The target is an acyl carrier protein from Streptomyces, and the binder is a nanobody; both chains are numbered sequentially from the first residue shown.

Target sequence: MAASETATLLDEERLRIKELVCGILELNAADVTDDSLFQAELGADSLSLLEVQAVLEQEYNVSLEDLELSDMTNLAALYAAVAGARGPAE

Starting binder sequence: QVQLQESGGGLVQAGGSLRLSCAASGTILSTYNNGWYRQAPGKEREFVATILKDGSTYYADSVKGRFTISRDNAKNTVYLQMNSLKPEDTAVYYCAVLVREERLTMYWGQGTQVTVSS

Predicted starting complex, target first:
């Protein structure tokens, strides 16, 4: 059983990311699961996902430049991207 | 109907300042997130700044420390104060509001040209 990406973020960190994303995409958090598709199911467009990327980079002081918009599929993908991008760089 | 009207663009020398305004009608800006985007000739439209409904602000790395987004709720207007302008800031600047009715819709203004000469 592999839980590596979700295991590298604390529950409170995942909750904060969810709150930021829902605030940016104008979503009710109760309607969003970790697997909910941002574009197909939740109506996000590519420019709103660019905004999500910029907000996450600033809030967590990480670089997500290598994250393609096509990889920003759902919250689980964003959790993994933030967890994977964390490091000593400032 | 949501309408956004940008103003304040123009020609400015490098190192100068401009203040862009975006007046909104048909929506109340403070109930949604508001943003500024820009598009230079031959480039993709890029994120510049956003102000969330709770007042939190976020910026693209390329403008951080030089640009400030703000909102005057009484005037239903969002601003972009642009300081220390560089030729690389030359672009059409668009105001946007992200509104959820049945689906998430980004409404755009017509754009205002900013040209920074060296």
């Amino acid at each position: 059983m592999a839980a590596s990406e979700t295991a590298t973020l604390l529950d409170e960190e995942r909750l904060r990311i969810k709150e930021l994303v829902c605030g940016i995409l104008e979503l009710n958090a109760a309607d969003v699961t970790d697997d909910s598709l941002f574009q197909a199911e939740l109506g996000a467009d590519s420019l709103s996902l660019l905004e999500v990327q910029a907000v996450l980079e600033q809030e967590y002081n990480v670089s997500l430049e290598d994250l393609e918009l096509s990889d920003m599929t759902n919250l689980a993908a964003l959790y993994a991207a933030v967890a994977g991008a964390r490091g000593p760089a400032e | 109907q949501v309408q956004l009207q940008e103003s304040g663009g123009g020609l400015v020398q490098a190192g100068g300042s401009l203040r862009l305004s975006c007046a909104a009608s048909g929506t109340i800006l403070s109930t949604y997130n508001n943003g500024w985007y820009r598009q230079a000739p031959g480039k993709e439209r890029e994120f510049v700044a956003t102000i969330l409904k709770d007042g939190s602000t976020y910026y693209a790395d390329s403008v951080k420390g030089r640009f400030t987004i703000s909102r005057d709720n009484a005037k239903n207007t969002v601003y972009l104060q642009m300081n220390s302008l560089k030729p690389e800031d030359t672009a059409v600047y668009y105001c946007a509001v992200l509104v959820r009715e049945e689906r998430l819709t980004m409404y755009w203004g017509q754009g205002t040209q900013v040209t920074v000469s060296s």

No one has measured affinity here: the structures and the binding outcomes alike are computed predictions.

The first step made two replacements, Y32→S in CDR1 and Y58→I in CDR2. The pair was predicted to bind more weakly, so the starting design remained the running best. Y58 had packed on the target's V55, Q58 and E59 and hydrogen-bonded to E59, while Y32 only grazed E26. The variant gave no reliable pose. Isoleucine cannot make tyrosine's hydrogen bond, which may have contributed, but the two changes were not separated.

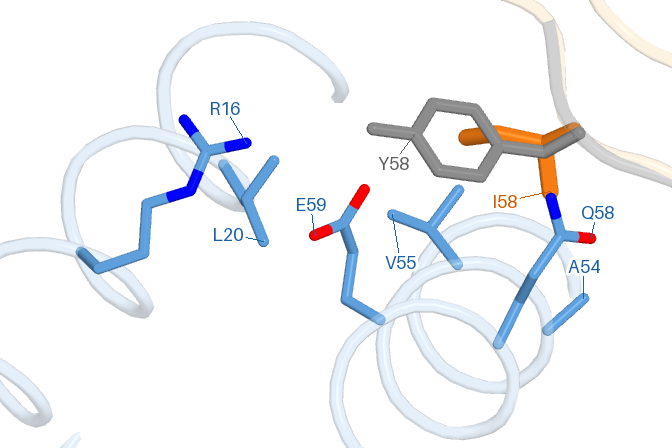
Y58→I in close-up, laid onto the earlier design's pose, with target residues including V55, Q58 and E59; the old side chain is gray, the new one orange and the target's residues blue. Only one of the repeated predictions is pictured each time, with dashes for its possible hydrogen bonds; only those that persist from model to model count as bonds in the text.

Next came Y32→Q with L104→F, the latter in CDR3. Together they were expected to hurt binding, and neither was kept. L104 had packed on the target's L25 and E26. Phenylalanine is also hydrophobic but bulkier, so a poorer fit is one possible reason; with no dependable pose for the variant, that stays a guess.

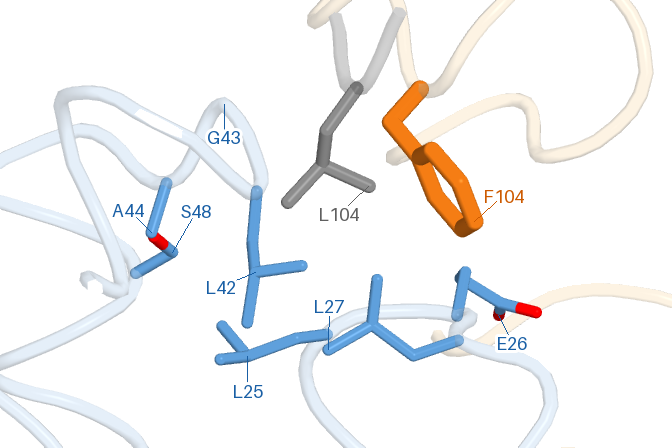
L104→F in close-up, laid onto the earlier design's pose, with target residues including L25, E26 and L42.

The third step paired T31→N in CDR1 with R100→S in CDR3. This version was predicted to bind more weakly and was set aside. T31 had made only slight contact with E26. R100 did far more: its side chain hydrogen-bonded to the backbone of E26 and L42 and packed on E26. Serine is short and uncharged, so it probably could not replace that reach, though the model placed the variant without confidence.

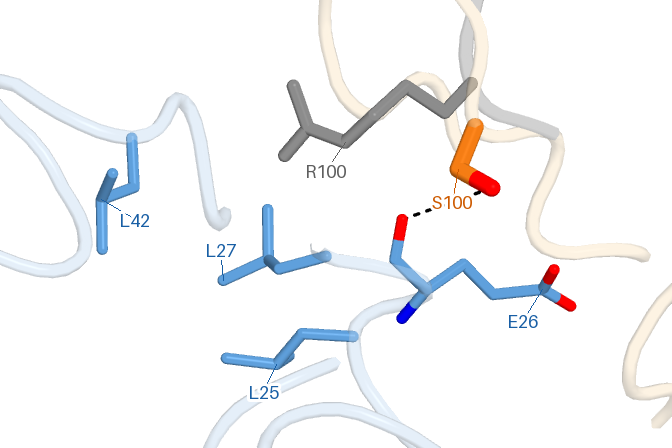
R100→S in close-up, with target residues L25, E26, L27 and L42.

Then L52→F in CDR2 was combined with L98→P in CDR3. Weaker binding was predicted, and the starting design still stood. Both leucines had made only light contacts, L52 with I24 and E51, L98 with I24, E26 and S48. Proline restricts the backbone and may have disturbed the loop, but the uncertain pose cannot show which replacement mattered.

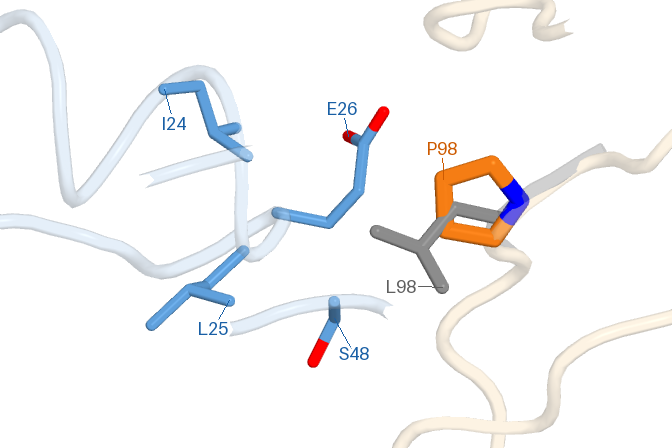
L98→P in close-up, laid onto the earlier design's pose, with target residues I24, L25, E26 and S48.

The following step tried Y32→N and L104→R. It, too, was expected to hurt, and the running best did not change. Here L104 gave up its packing on L25 and E26 for a long, charged side chain. Arginine might have been drawn to E26, yet it suits L25 poorly, a plausible cost. No trustworthy pose emerged to test the idea.

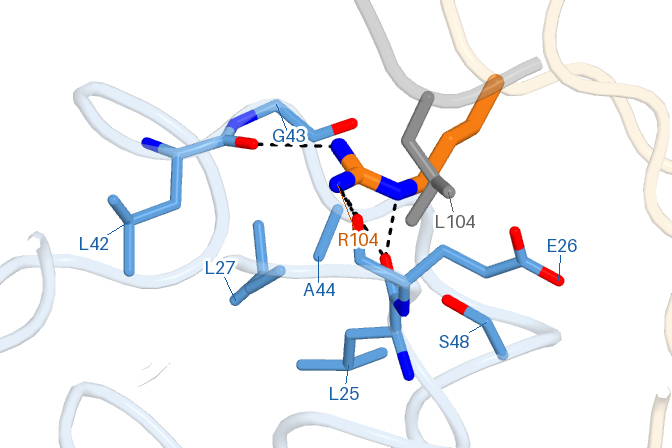
L104→R in close-up, with target residues including L25, E26 and L42.

Y32→N returned, this time beside Y58→V. The prediction was again for weaker binding, and the pair was dropped. Valine is smaller than tyrosine and has no hydroxyl, so the packing on V55, Q58 and E59 and the hydrogen bond to E59 were likely hard to keep. The interface itself was not modelled confidently.

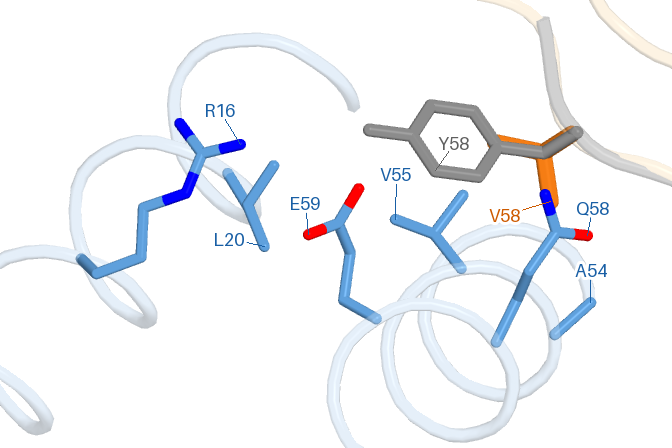
Y58→V in close-up, laid onto the earlier design's pose, with target residues including V55, Q58 and E59.

L52→R and L104→F were tried next. The double variant was predicted to bind more weakly, leaving the starting design in place. L52 had lain lightly against I24 and E51, and L104 against L25 and E26 more firmly. Putting a charge near I24 may have been unfavorable despite E51 close by, but with both positions altered and the pose unclear, blame cannot be assigned.

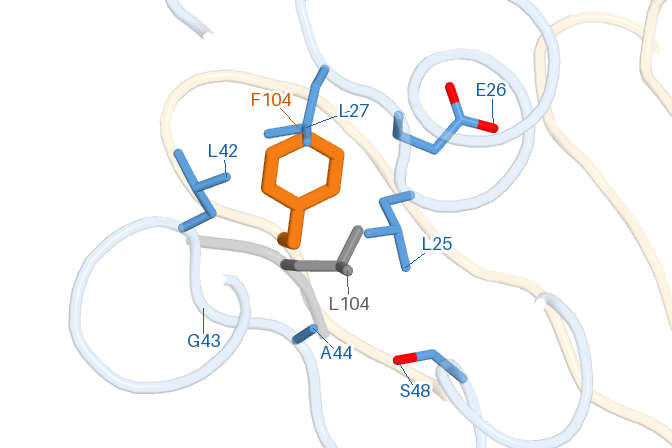
L104→F in close-up, laid onto the earlier design's pose, with target residues including L25, E26 and L42.

The next pair was N33→L in CDR1 and Y59→H in CDR2. It was expected to hurt, and was not carried forward. N33's side chain had hydrogen-bonded to the backbone of G23 and I24, while its own backbone bonded to E26. Leucine's side chain cannot hydrogen-bond, a likely loss. Y59 had contributed a backbone hydrogen bond to Q58, which does not depend directly on the side chain. Neither contact could be traced in a reliable variant pose.

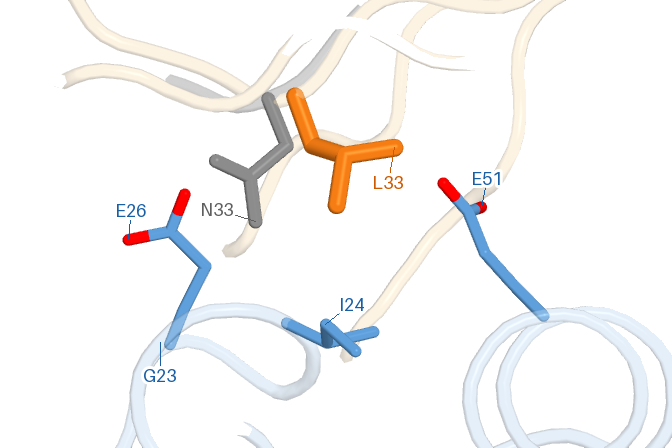
N33→L in close-up, with target residues G23, I24, E26 and E51.

Y58→W was then joined with L98→R. This combination was predicted to bind much more tightly than the starting design, and it became the running best. W58 packed on L20 and V55, giving up tyrosine's hydrogen bond to E59. R98 formed salt bridges with D45 and E51 and packed on S48, where leucine had made only light contact. The opposite charges offer a sensible reason for a gain at 98, but this step alone could not divide the credit. Elsewhere, T50's hydrogen bond to E51 and K53's salt bridge with E26 disappeared.

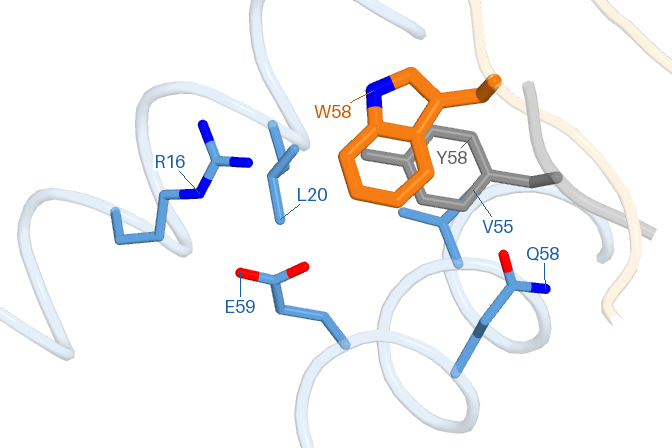
Y58→W in close-up, with target residues including L20, V55, Q58 and E59.

A single replacement followed in CDR3, E102→N. Predicted binding was essentially unchanged, so the running best stayed. E102 had only brushed G43, and N102 held no steady contact with the target. With so little interaction to lose, a neutral result is unsurprising.

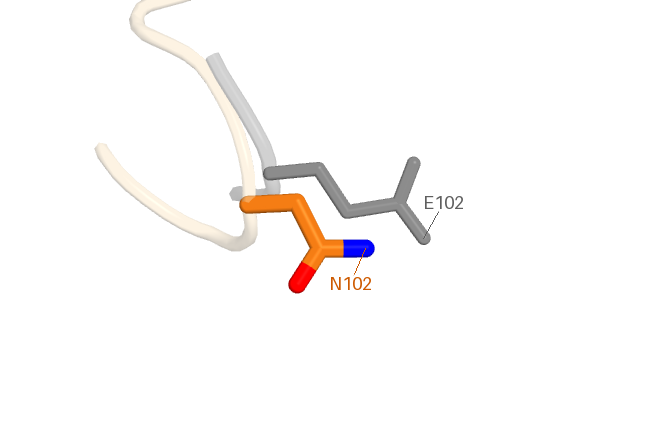
E102→N in close-up, where no target residue is close enough to be drawn.

W58→F was next paired with R100→S. Much weaker binding was predicted, and both were discarded. W58 had packed on L20 and V55; R100 had hydrogen-bonded to the backbone of L25, E26 and L42 and packed on E26. Serine's small, uncharged side chain probably sacrificed much of that anchoring, but phenylalanine changed at the same time, and no firm pose was available.

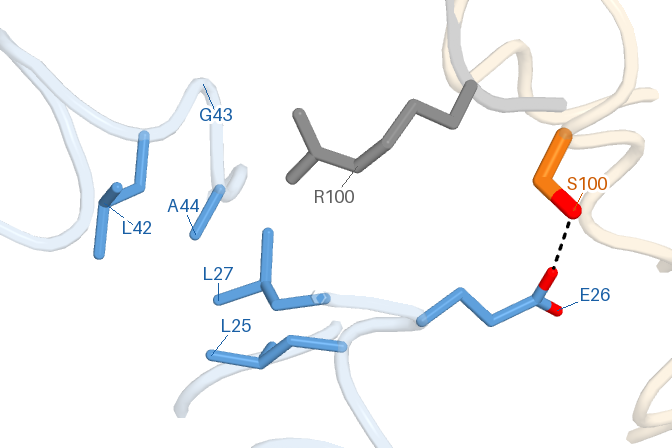
R100→S in close-up, with target residues including L25, E26 and L42.

Then came N33→L and L104→D. The pair was expected to hurt binding badly, and the running best held. N33 had kept its hydrogen bonds to G23, I24 and E26, and L104 its packing on L25 and E26. Aspartate puts a negative charge beside E26, so repulsion is a reasonable suspicion. The lack of a confident pose leaves each replacement's share unknown.

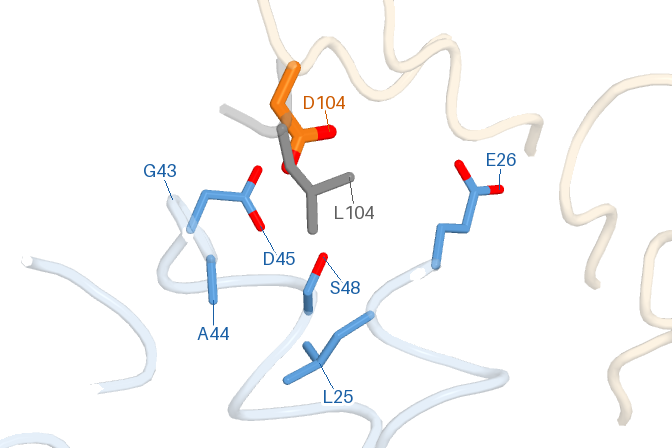
L104→D in close-up, with target residues including L25, E26, G43 and D45.

R98→I was made alone. It was predicted to bind far more weakly, and the arginine was retained. Because nothing else changed, this step isolates the position: R98 had bridged D45 and E51 and packed on S48, whereas isoleucine has no charge to offer those acids. That is the likeliest reason for the loss, even though the variant's pose was unreliable.

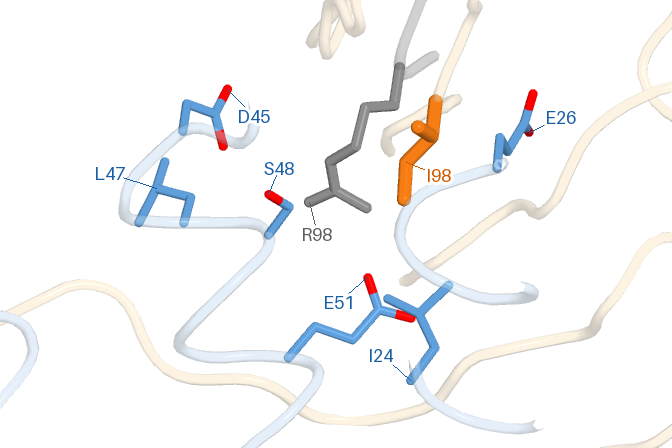
R98→I in close-up, with target residues including D45, S48 and E51.

Y32→N was combined with W58→Y, restoring the original tyrosine. Weaker binding was predicted, so W58 and Y32 stayed. This time the pose was clear: Y58 regained its packing on V55, Q58 and E59 and its hydrogen bond to E59, but contact with L20 was gone. N32 only skimmed E26, where Y32 had packed. Asparagine's smaller side chain may explain that thinner contact, though not the whole outcome.

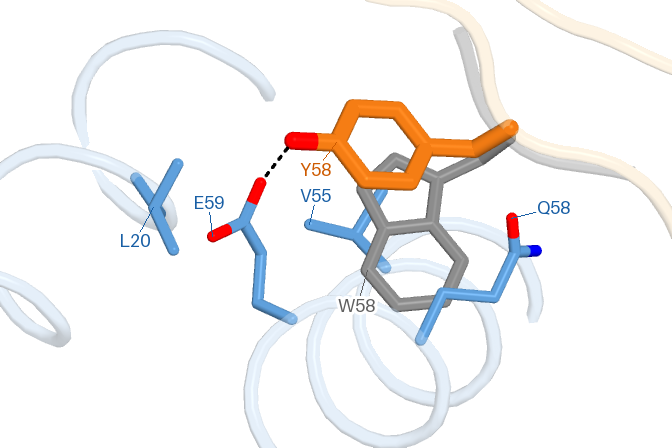
W58→Y in close-up, with the old binder laid onto the new pose and target residues L20, V55, Q58 and E59.

Y59→N, again a lone replacement, was expected to help, and it joined the running best. Yet the listed contact was the same before and after: the backbone of residue 59 hydrogen-bonded to Q58. The side chain made no listed contact either way, so the interface does not explain the gain.

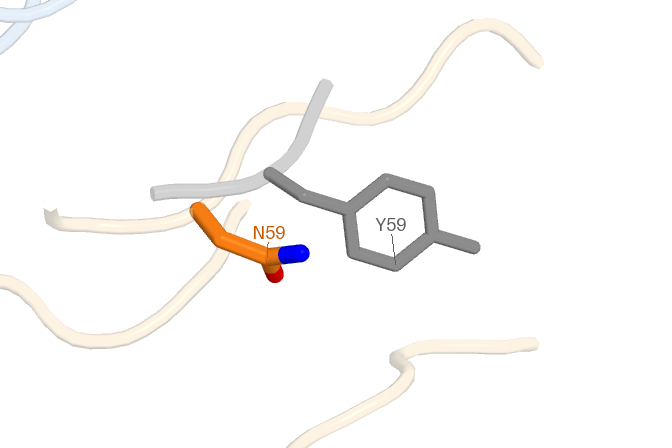
Y59→N in close-up, where no target residue is close enough to be drawn.

W58→G was then tried with R103→Q in CDR3. The pair was predicted to bind more tightly and was adopted. On paper it gave up a good deal: W58's packing on L20, V55 and E59, and R103's hydrogen bond to the backbone of Q39 and packing on G43. G58 made only slight contacts, and Q103 none that lasted. However, the pose shifted, bringing F47 onto L50, T50 onto E51 and L52 onto I24, while N33 lost several contacts. These gains may have offset the losses, but neither replacement can claim the credit.

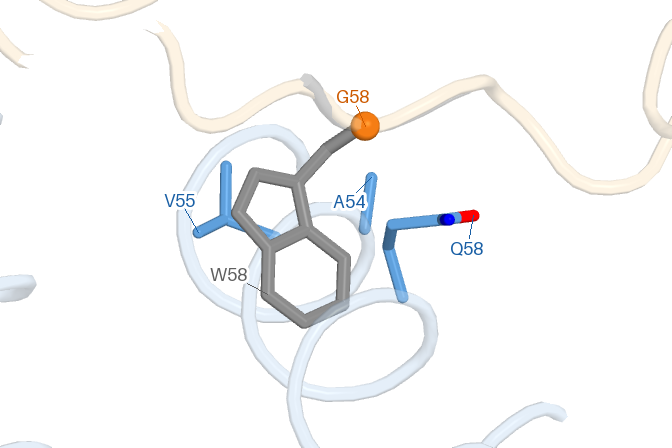
W58→G in close-up, with the old binder laid onto the new pose and target residues A54, V55 and Q58.

That last running best was the overall best, predicted to bind far more tightly than the starting design. It carried W58→G's glycine along with R98, N59 and Q103.

Final binder sequence: QVQLQESGGGLVQAGGSLRLSCAASGTILSTYNNGWYRQAPGKEREFVATILKDGSTGNADSVKGRFTISRDNAKNTVYLQMNSLKPEDTAVYYCAVRVREEQLTMYWGQGTQVTVSS

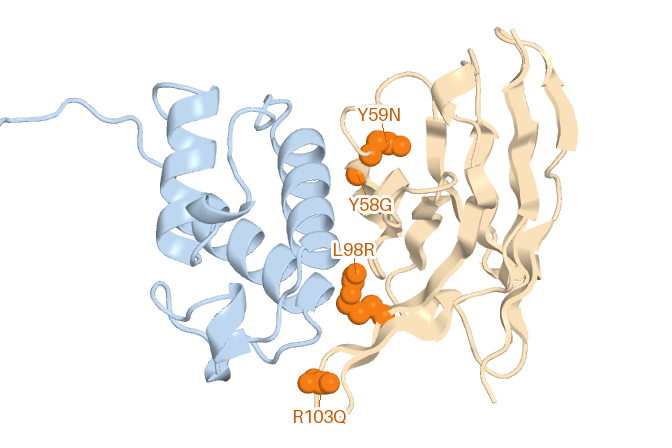
The whole final complex, with the target pale blue, the binder pale orange and the side chains that differ from the start as orange spheres.

What, then, does this target want from a binder? The predictions most clearly favor a positive charge at 98, facing the acidic E51: losing R98 alone was costly. They also favor keeping R100, whose long side chain reached the backbone of L25, E26 and L42, and a hydrophobic L104 against L25 and E26. Serine at 100, and phenylalanine, arginine or aspartate at 104, all fared poorly, but always alongside another change. N33 looks worth keeping as a small polar residue near G23, with the same caution about leucine there.

Position 58 resists a simple rule. Tryptophan and glycine each appeared in improved designs, so a large aromatic is not essential once the pose can shift. Asparagine at 59 helped for reasons the contacts do not reveal, and 102 tolerated asparagine. Around these, the final model had K53 paired with E26, D54 with R16 and K64 with E57; complementary charges there look sensible, though none was tested. The main things to avoid are removing the charge at 98 and, more tentatively, trimming R100 or placing a negative charge at 104 beside E26.